# Shaping an antibody interface against Desgi_0110

The target was the nucleoid-associated protein Desgi_0110 from Eubacteriales, possibly a single domain of it. Its site combined two stretches of helix with flexible-looking loops near the chain ends. The binder was an antibody Fv.

Target sequence: MMNNMGNFMPLVQELQEQLKKMTVKVSAGEGAVQIVMNGNQEVVQLHFKPESVQDPARLAQLTTEAFNEGMRESKKMVREQLSKLTGGLAIPTVPGLI

Starting Fv: VH: QVQLVQSGAEVKKPGSSVKVSCKASGGTLRYSYISWVRQAPGQGLEWMGWIFGISGFTNYAQKFQGRVIITADESSNTAYMELNSLKSEDTAVYYCAKAIKYEDPDTGRYYAIPAAIWGQGTMVTVSS VL: DIVLTQTPLSLPVSLGDQASISCRSSQSIVDSDGNSFLHWYLQKPGQSPKLLIYKVSNRESGVPDRFSGSGSGTDFTLKISRVEAEDLGVYFCSQRDETLQLTFGAGTKLELK

Here is the predicted structure of the unmutated complex.
């Protein structure tokens, strides 16, 4: 199934150093939680508004929202970079990676 | 300007292999497609496969799957096509061709034309 | 797999004639963005192929404006408004799919009567 276009993982690995330097910024709860995530799906910065720490359950919910949005935006950024590099080659989705 | 220079003509016996080189100048192969296309005498063009950059990321035409190996070497900026188990039907001129990538100015999307710049061709003759 | 059928296979002309070459695909080659990656090449006698027209209608740099491409879906045409001696040779249409696999038509030989 994933082999219709051969093995694309070496291409993704070659891009990894470039992707580490690219970031997206996401937030939840009107800025109560802010996350900066890179193209390797690593959180590089996490910020809470001080007043938000008063409600741990809500903070956990908002952090989950921000993390999941960051994952989506990071994957989108990676796919855009692959498309730019490959000249629009259709790249299959790999769950958990791209 | 990108130029592709291929290795010289070869005469081979059936059952042997040939490896044709394609050296690029005026641009790097690192993020380029190099396609291999052949043309039997008096016949049309037949795509064999491509390699993308030096990563080993290849795509082969089904007809040649298992017989063709396309590789590239960054240090020499050269792509190679090896065709194994040669038959008389493999007698042809073998071309390498480099892609050009364009950004559509209206949409900002990128696309590739995989066979835009062609080498001079390499005649491979397979005979007893 | 996609098959490209060119007609005619041989096109005798006099210099100054208009020439028209057809390329038909066995199925639509319109991608999800509405693009058809249908290209035209000229192979002059003794030479390697040269890209003339890319993505249906775009002339490559240095290609005279007497060459034009058109078409959509499955039917594509290359026209030469006034044939010159340097235009003689074999014309190939080509397409690539979203995984950049290529197919070529069988070719149309443009030759003098």
């Amino acid at each position: 199934m994933m082999n219709n276009m051969g093995n694309f993982m070496p291409l993704v690995q070659e891009l990894q150093e470039q992707l580490k330097k690219m970031t997206v910024k996401v937030s939840a709860g009107e800025g109560a939680v802010q996350i900066v995530m890179n193209g390797n799906q690593e959180v590089v910065q996490l910020h809470f508004k001080p007043e938000s720490v008063q409600d741990p359950a809500r903070l956990a919910q908002l952090t989950t929202e921000a993390f999941n949005e960051g994952m989506r935006e990071s994957k989108k950024m990676v796919r855009e970079q692959l498309s730019k590099l490959t000249g629009g080659l259709a790249i299959p989705t790999v769950p958990g990676l791209i | 300007q990108v130029q592709l220079v291929q290795s010289g003509a070869e005469v081979k016996k059936p059952g042997s292999s040939v490896k044709v080189s394609c050296k690029a100048s005026g641009g790097t192969l690192r993020y380029s497609y190099i396609s291999w296309v052949r043309q039997a005498p008096g016949q049309g063009l037949e795509w064999m496969g491509w390699i993308f950059g030096i990563s080993g990321f290849t795509n082969y035409a089904q007809k040649f799957q298992g017989r063709v190996i396309i590789t590239a070497d960054e240090s020499s900026n050269t792509a190679y096509m090896e065709l194994n188990s040669l038959k008389s039907e493999d007698t042809a001129v073998y071309y390498c061709a480099k892609a050009i990538k364009y950004e559509d100015p209206d949409t900002g999307r990128y696309y590739a034309i995989p066979a835009a710049i062609w080498g001079q061709g390499t005649m491979v003759t397979v005979s007893s | 797999d996609i098959v490209l059928t060119q007609t005619p296979l041989s096109l005798p002309v006099s210099l100054g004639d208009q020439a028209s070459i057809s390329c038909r695909s066995s199925q639509s080659i319109v991608d999800s963005d509405g693009n058809s990656f249908l290209h035209w090449y000229l192979q002059k006698p003794g030479q390697s192929p040269k890209l003339l027209i890319y993505k249906v209608s775009n002339r490559e740099s240095g290609v005279p404006d007497r060459f034009s491409g058109s078409g959509s879906g499955t039917d594509f045409t290359l026209k030469i408004s006034r044939v010159e001696a340097e235009d003689l040779g074999v014309y190939f249409c080509s397409q690539r799919d979203e995984t950049l696999q290529l197919t070529f038509g069988a070719g149309t030989k443009l030759e003098l009567k």

Numbering is sequential along each chain, not by an antibody scheme. Binder residues are marked VH or VL, and their contact partners belong to the target. All structures and effects on binding were computed, not measured in an experiment.

Each variant was built on the incumbent, the best design so far. The first incumbent was the starting Fv, which could not be placed reliably on the target.

## Variant 1

With VH Phe52Ile, Phe57Tyr and Thr58Ser in CDR-H2, plus VL Arg96Asp, predicted affinity fell. The mutations removed an aromatic ring and reversed a charge, but neither design had a dependable binding mode, so contacts could not explain the loss.

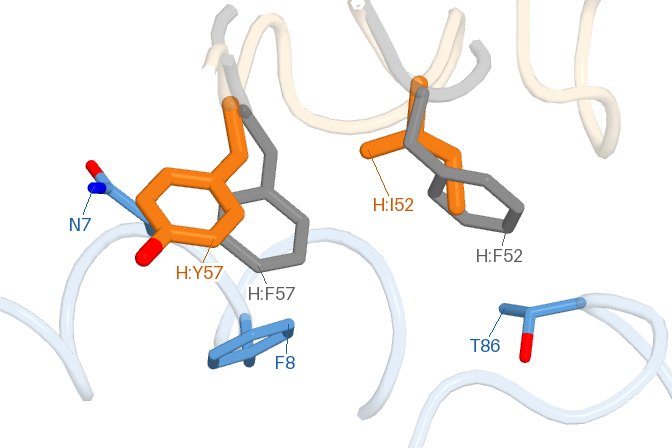
VH Phe57Tyr and Phe52Ile near target Asn7, Phe8 and Thr86, with the old binder laid onto the new pose (old side chains gray, new ones orange, target blue). Dashes in these pictures mark polar contacts in a single prediction; the discussion ignores those that don't recur across predictions.

## Variant 2

VH Ser55Leu, Phe57Arg and Tyr110Trp, together with VL Thr99Val, left predicted affinity about level. Extra hydrophobic bulk and a positive charge in CDR-H2 did not settle the Fv's placement, and the starting design stayed.

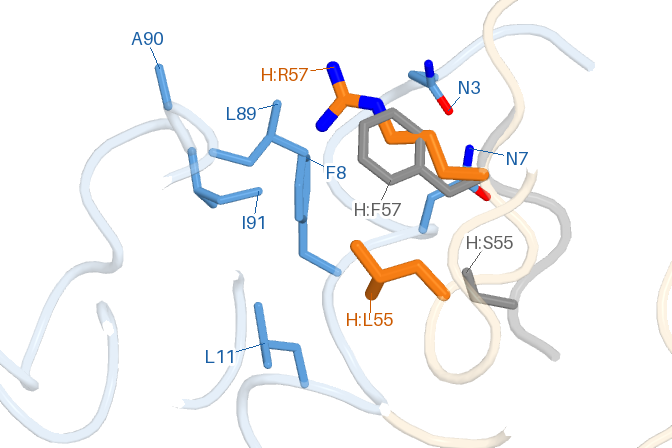
VH Phe57Arg and Ser55Leu near target Phe8, Leu11 and Leu89, with the old binder laid onto the new pose.

## Variant 3

Predicted affinity fell with VH Tyr33Thr, Thr58Glu and Tyr110Glu. Tyrosines in CDR-H1 and CDR-H3 gave way to smaller polar residues, and the binder became more acidic. The pose remained too uncertain to reveal a cause.

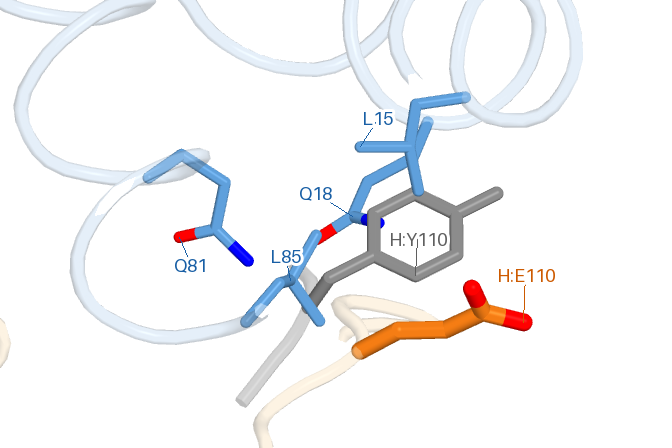
VH Tyr110Glu near target Gln18, Gln81 and Leu85, with the old binder laid onto the new pose.

## Variant 4

VH Tyr33Leu, Trp50Leu, Phe57Met and Tyr110Pro lowered predicted affinity. Each removed an aromatic side chain, perhaps leaving too little broad surface for packing, although there were still no trustworthy contacts to check.

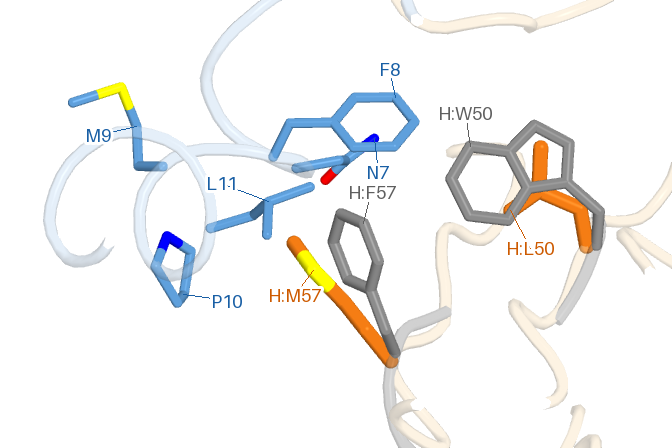
VH Phe57Met and Trp50Leu near target Phe8, Pro10 and Leu11, with the old binder laid onto the new pose.

## Variant 5

With VH Ile54Phe and Phe57Met, plus VL Gln101Arg, predicted affinity rose. A well-defined pose appeared, with VH Met57 of CDR-H2 lying against target Phe8, Leu11 and Leu89. Methionine's flexible, nonpolar chain plausibly suited this uneven hydrophobic patch. VH Phe54 had no lasting contact, and VL Arg101 only grazed Asn3.

VH Phe57Met had also been in variant 4, so it did not guarantee a gain. All three mutations were carried forward.

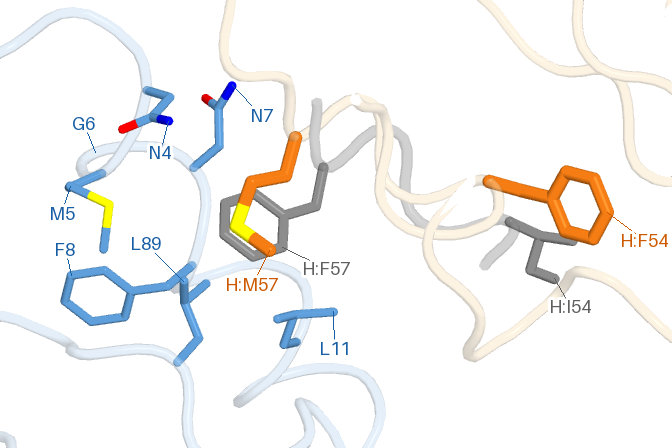
VH Phe57Met and Ile54Phe near target Phe8, Leu11 and Leu89.

## Variant 6

VH Tyr31Ile, Phe52Val, Thr58Gln and Tyr111Asn sent predicted affinity sharply down, and the pose became unreliable. In the incumbent, VH Tyr31 of CDR-H1 hydrogen-bonded to target Glu14 and packed against Glu14 and Leu85. VH Phe52 rested on Leu11, Leu85 and Thr86. Shorter branched side chains probably could not replace these rings, whereas the other two positions had only marginal contacts to lose.

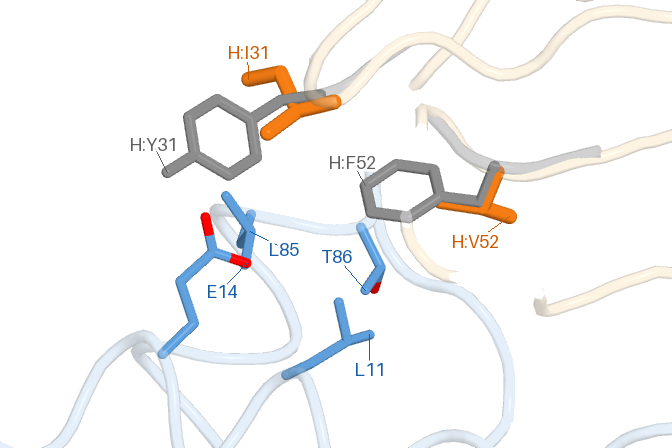
VH Tyr31Ile and Phe52Val near target Leu11, Glu14 and Leu85, with the variant laid onto the incumbent's pose.

## Variant 7

Predicted affinity fell steeply with VH Arg30Ser and Tyr31Asn, plus VL Thr99Arg. No clear binding mode survived. VH Arg30 had formed a salt bridge with target Glu14, so the CDR-H1 mutations replaced both polar partners of that carboxylate. VL Thr99 had brushed Leu89, a hydrophobic neighbour that may have been unsuitable for arginine.

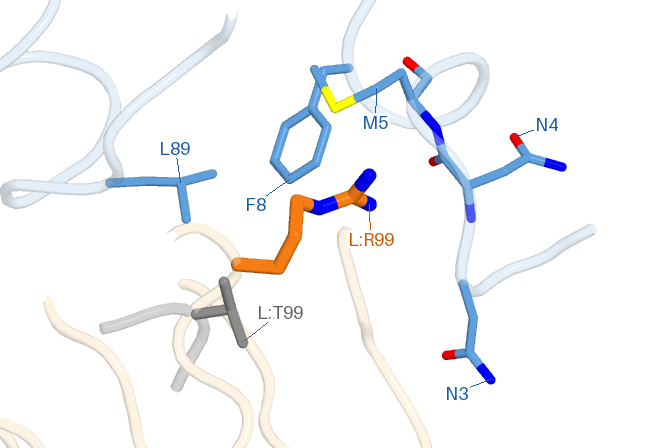
VL Thr99Arg near target Met5, Phe8 and Leu89.

## Variant 8

The combination of VH Tyr31Leu, Phe52Leu, Lys101Tyr and Tyr110Pro produced a large fall in predicted affinity and left the pose uncertain. Besides removing the rings beside target Leu85, it altered CDR-H3. There, VH Lys101 had hydrogen-bonded to the backbone of Lys84 and Leu85, while VH Tyr110 packed on Lys84 and made a backbone hydrogen bond with Gly88. Proline lacks a backbone NH and restricts loop shape, which may have added to the damage.

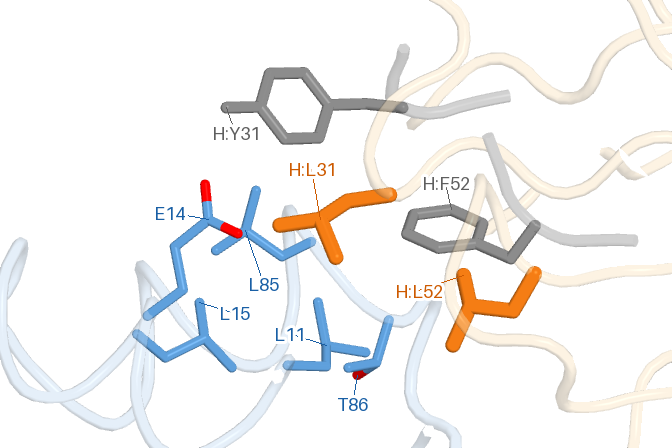
VH Tyr31Leu and Phe52Leu near target Leu11, Glu14 and Leu85.

## Variant 9

VH Tyr102Lys, Glu103Tyr and Arg109Thr, with VL Leu100Phe, produced a large rise in predicted affinity. In CDR-L3, VL Leu100 had packed only on target Leu89, but phenylalanine also covered Gly87 and Gly88. Glycines leave the backbone exposed, plausibly offering a good surface for a flat ring.

In CDR-H3, VH Thr109 packed on Arg79 and Ser83, where arginine had made no stable contact. VH Tyr103 grazed Glu80, and position 102 still had no steady partner. Elsewhere, VH Tyr33 gained packing on Leu89 and VH Phe54 on Pro10 and Glu14, while the VH Phe52 contact with Thr86 and the VH Tyr110 bond to Gly88 disappeared. The four mutations entered the incumbent together, their individual shares unknown.

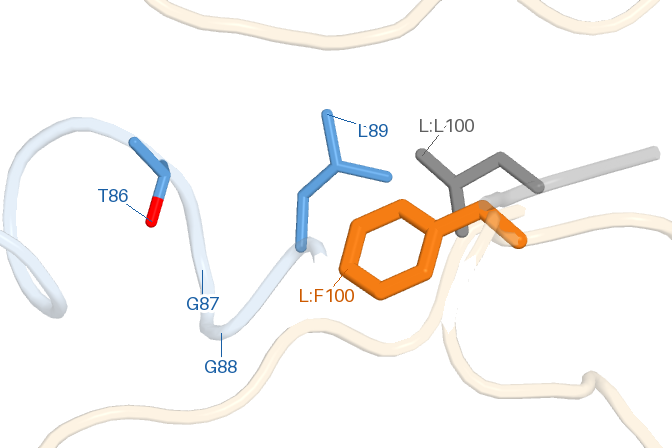
VL Leu100Phe near target Gly87, Gly88 and Leu89.

## Variant 10

Predicted affinity dropped with VH Phe54Ile, Met57Leu and Thr109Arg, plus VL Phe100Leu. Three of these restored starting residues. VH Ile54 kept target Glu14 but lost Pro10, and VL Leu100 no longer covered the glycines. VH Arg109 sat close to Arg79, suggesting charge repulsion. VH Leu57 kept Phe8 but exchanged Leu89 for Met2 and Asn7. Any of these changes could have contributed.

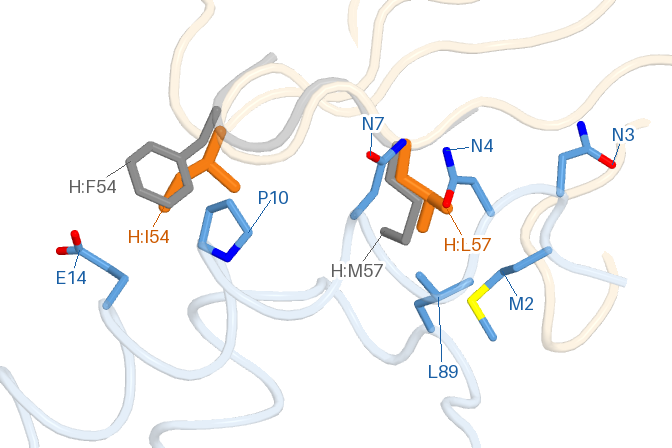
VH Met57Leu and Phe54Ile near target Asn7, Pro10, Glu14 and Leu89.

## Variant 11

VH Thr28Ser, Phe52Tyr and Ser55Ala, with VL Glu98Pro, raised predicted affinity. VH Tyr52 preserved the packing on target Leu11 and added a hydrogen bond to the Leu85 backbone, as its new hydroxyl allowed. VH Ala55 packed against Pro10, where serine had had no steady contact.

VL Pro98 lost glutamate's packing on Ala90 but retained the backbone hydrogen bond to it. VH position 28 remained without a partner. The CDR-H2 contacts offered the likeliest explanation, and all four mutations were kept.

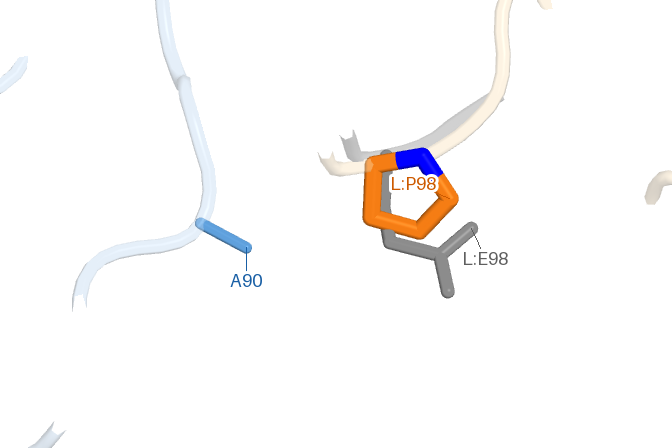
VL Glu98Pro beside target Ala90.

## Variant 12

With VH Tyr31Asn, Trp50Met, Thr107Tyr and Thr109His, predicted affinity fell. VH Asn31 lost the bond to target Glu14 and only skimmed Leu11 and Leu85. VH Trp50 had packed on Met5 and Leu89, whereas methionine reached Met2 instead. VH His109 had just slight contact with Arg79 and Ser83, and position 107 remained peripheral.

The unmutated VH Phe54 also lost its packing on Pro10, Leu11 and Glu14. New CDR-H2 contacts with Met2, Asn7 and Phe8 apparently did not compensate.

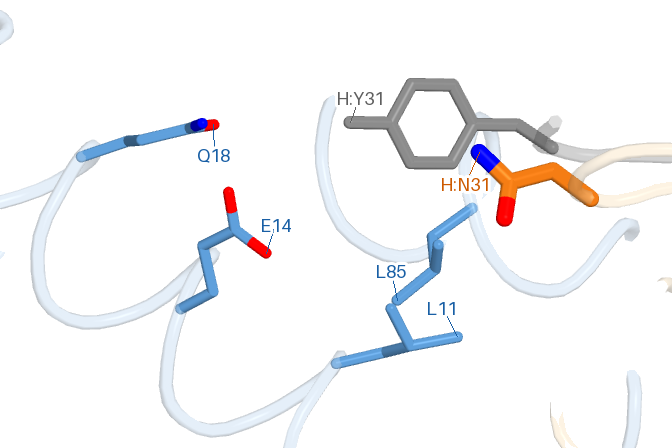
VH Tyr31Asn near target Leu11, Glu14 and Leu85.

## Variant 13

VH Tyr31Phe, Phe54Ile and Tyr110Leu, together with VL Phe100Tyr, cut predicted affinity heavily. The Fv could no longer be placed reliably. VH Phe31 lacked the hydroxyl suited to target Glu14, and VH position 54 lost its ring. Leucine replaced VH Tyr110, which had lain across Glu80, Ser83 and Lys84, while VL position 100 gained a polar group that may have been awkward to bury. Even conservative-looking exchanges thus altered useful chemistry.

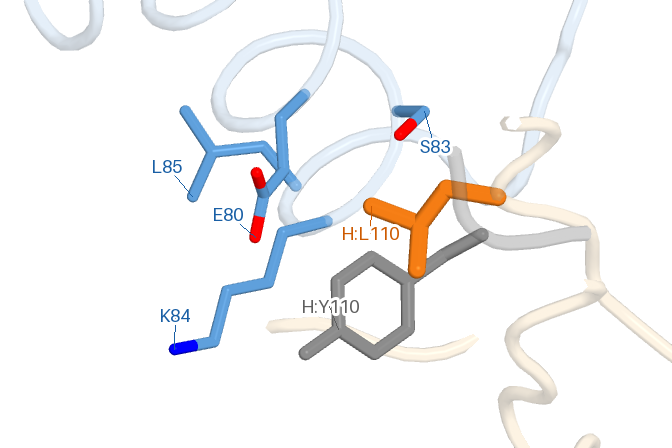
VH Tyr110Leu near target Glu80, Ser83 and Lys84, with the variant laid onto the incumbent's pose.

## Variant 14

A large fall in predicted affinity followed VH Phe54Tyr, Ala55Pro, Lys101Ala and Tyr103Gln, again without a dependable pose. Alanine could not reproduce the hydrogen bonds from VH Lys101 to the target backbone at Lys84 and Leu85. The added hydroxyl and proline may also have disturbed the fit of CDR-H2 against Pro10. VH Tyr103 had contributed only a light touch on Glu80.

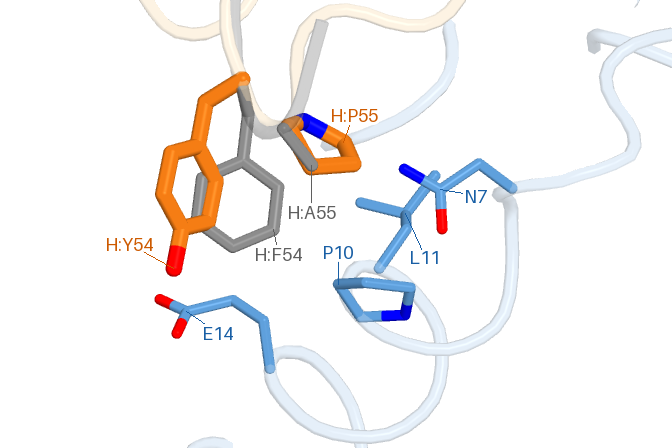
VH Phe54Tyr and Ala55Pro near target Pro10, Leu11 and Glu14, with the variant laid onto the incumbent's pose.

## Variant 15

Predicted affinity fell markedly with VH Met57Trp, Thr58Asn and Thr109Asn, plus VL Phe100Lys. The pose shifted. Bulky VH Trp57 kept target Phe8 but traded Leu11 for Asn4 and Pro92. VL Lys100 left the glycines and packed on Leu89 and Ala90, VH Asn109 lost Arg79, and VH position 58 stayed marginal.

VH Trp50 also lost Met5 and Leu89, and VH Tyr31 its packing on Glu14, suggesting that the disruption spread across the interface.

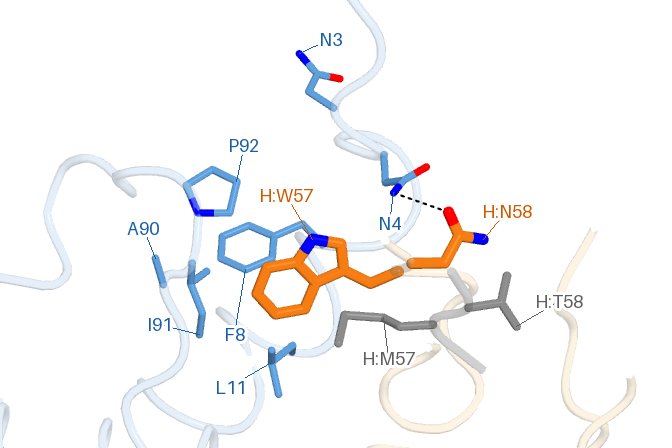
VH Met57Trp and Thr58Asn near target Asn4, Phe8, Leu11 and Pro92.

## Variant 16

VH Tyr31Trp, Trp50Val, Thr58His and Gly108Asn brought predicted affinity far below the incumbent's. VH position 58, previously peripheral, now hydrogen-bonded to target Met2, Asn4 and Met5, largely through backbone atoms. However, VH Val50 lost Leu89 and scarcely reached Met5. VH Trp31 packed on Leu11, Leu15 and Leu85 without bonding to Glu14, and VH Asn108 had no stable contact.

VH Tyr33 and Phe54 lost hydrophobic packing too. The new polar contacts, including a VH Arg30 salt bridge to Glu14, seemingly could not offset these losses.

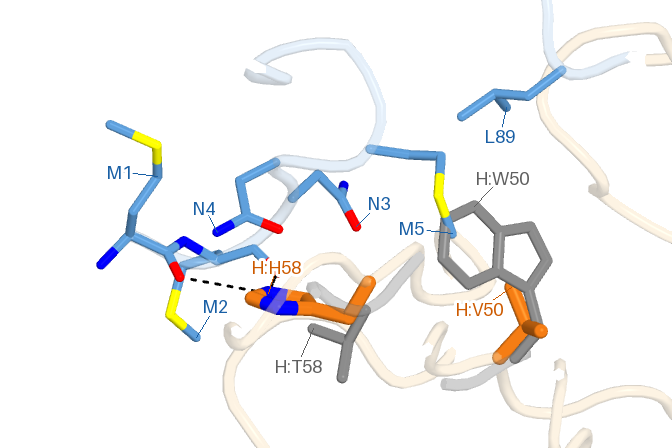
VH Thr58His and Trp50Val near target Met2, Asn4, Met5 and Leu89.

## Variant 17

With VH Tyr33Trp, Asn59Thr and Lys101Thr, predicted affinity fell a long way. VH Trp33 retained the hydrogen bond to the target's Thr86 backbone and the packing on Leu89, but stopped packing on Thr86. VH Thr101, probably too short, lost the bonds to Lys84 and Leu85 and only grazed Lys84. VH position 59 gave up a faint contact with Asn3.

VH Trp50 also lost its packing, and VL Pro98 its bond to Ala90, so the changes extended well beyond the mutated residues.

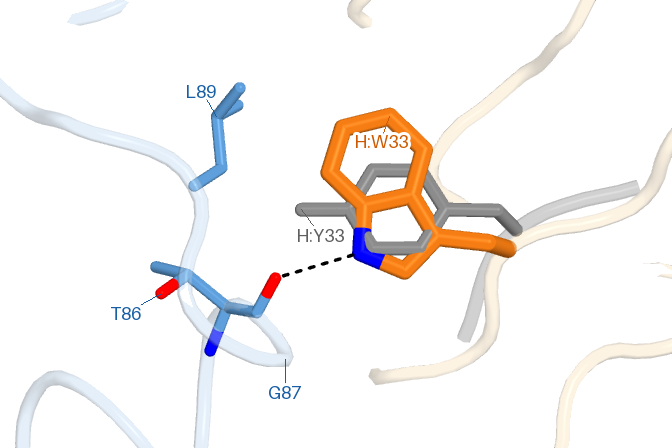
VH Tyr33Trp near target Thr86, Gly87 and Leu89.

## What the predictions favored

The best design was variant 11, which accumulated the mutations of variants 5, 9 and 11. Its predicted affinity was far above that of the starting Fv, and its modelled interface was well defined.

Final Fv: VH: QVQLVQSGAEVKKPGSSVKVSCKASGGSLRYSYISWVRQAPGQGLEWMGWIYGFAGMTNYAQKFQGRVIITADESSNTAYMELNSLKSEDTAVYYCAKAIKKYDPDTGTYYAIPAAIWGQGTMVTVSS VL: DIVLTQTPLSLPVSLGDQASISCRSSQSIVDSDGNSFLHWYLQKPGQSPKLLIYKVSNRESGVPDRFSGSGSGTDFTLKISRVEAEDLGVYFCSQRDPTFRLTFGAGTKLELK

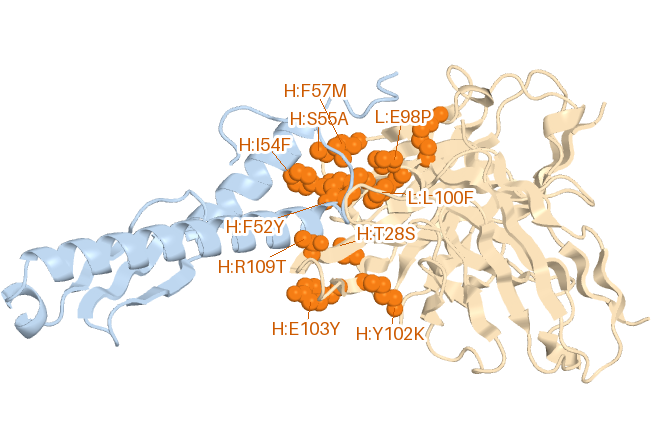
The whole final complex, with the target pale blue, the binder pale orange and side chains that differ from the start as orange spheres.

The predictions favored fitted hydrophobic side chains on the target's early residues: flexible VH Met57 on Phe8 and Leu11, aromatic VH Phe54 on Pro10, Leu11 and Glu14, and small VH Ala55 on Pro10. Broad VH Trp50 bridged Met5 and Leu89, while VL Phe100 covered Gly87 through Leu89.

They also favored tyrosines where packing and hydrogen bonding were both available: VH Tyr31 at Glu14, VH Tyr52 at Leu11 and the Leu85 backbone, and VH Tyr33 at Thr86. Along the target's late helix, long VH Lys101 reached the Lys84 and Leu85 backbone, VH Tyr110 supplied a broad face, and small, neutral VH Thr109 fitted beside Arg79. Backbone bonds from VH Ala112 to Gly87 and VL Pro98 to Ala90 held the following loop.

The predictions disfavored variants that shrank or swapped these aromatics, shortened VH Lys101, placed arginine beside Arg79, or traded central packing for hydrogen bonds to the target's N-terminal tail. Because mutations always came in groups, these preferences remained inferences about each position.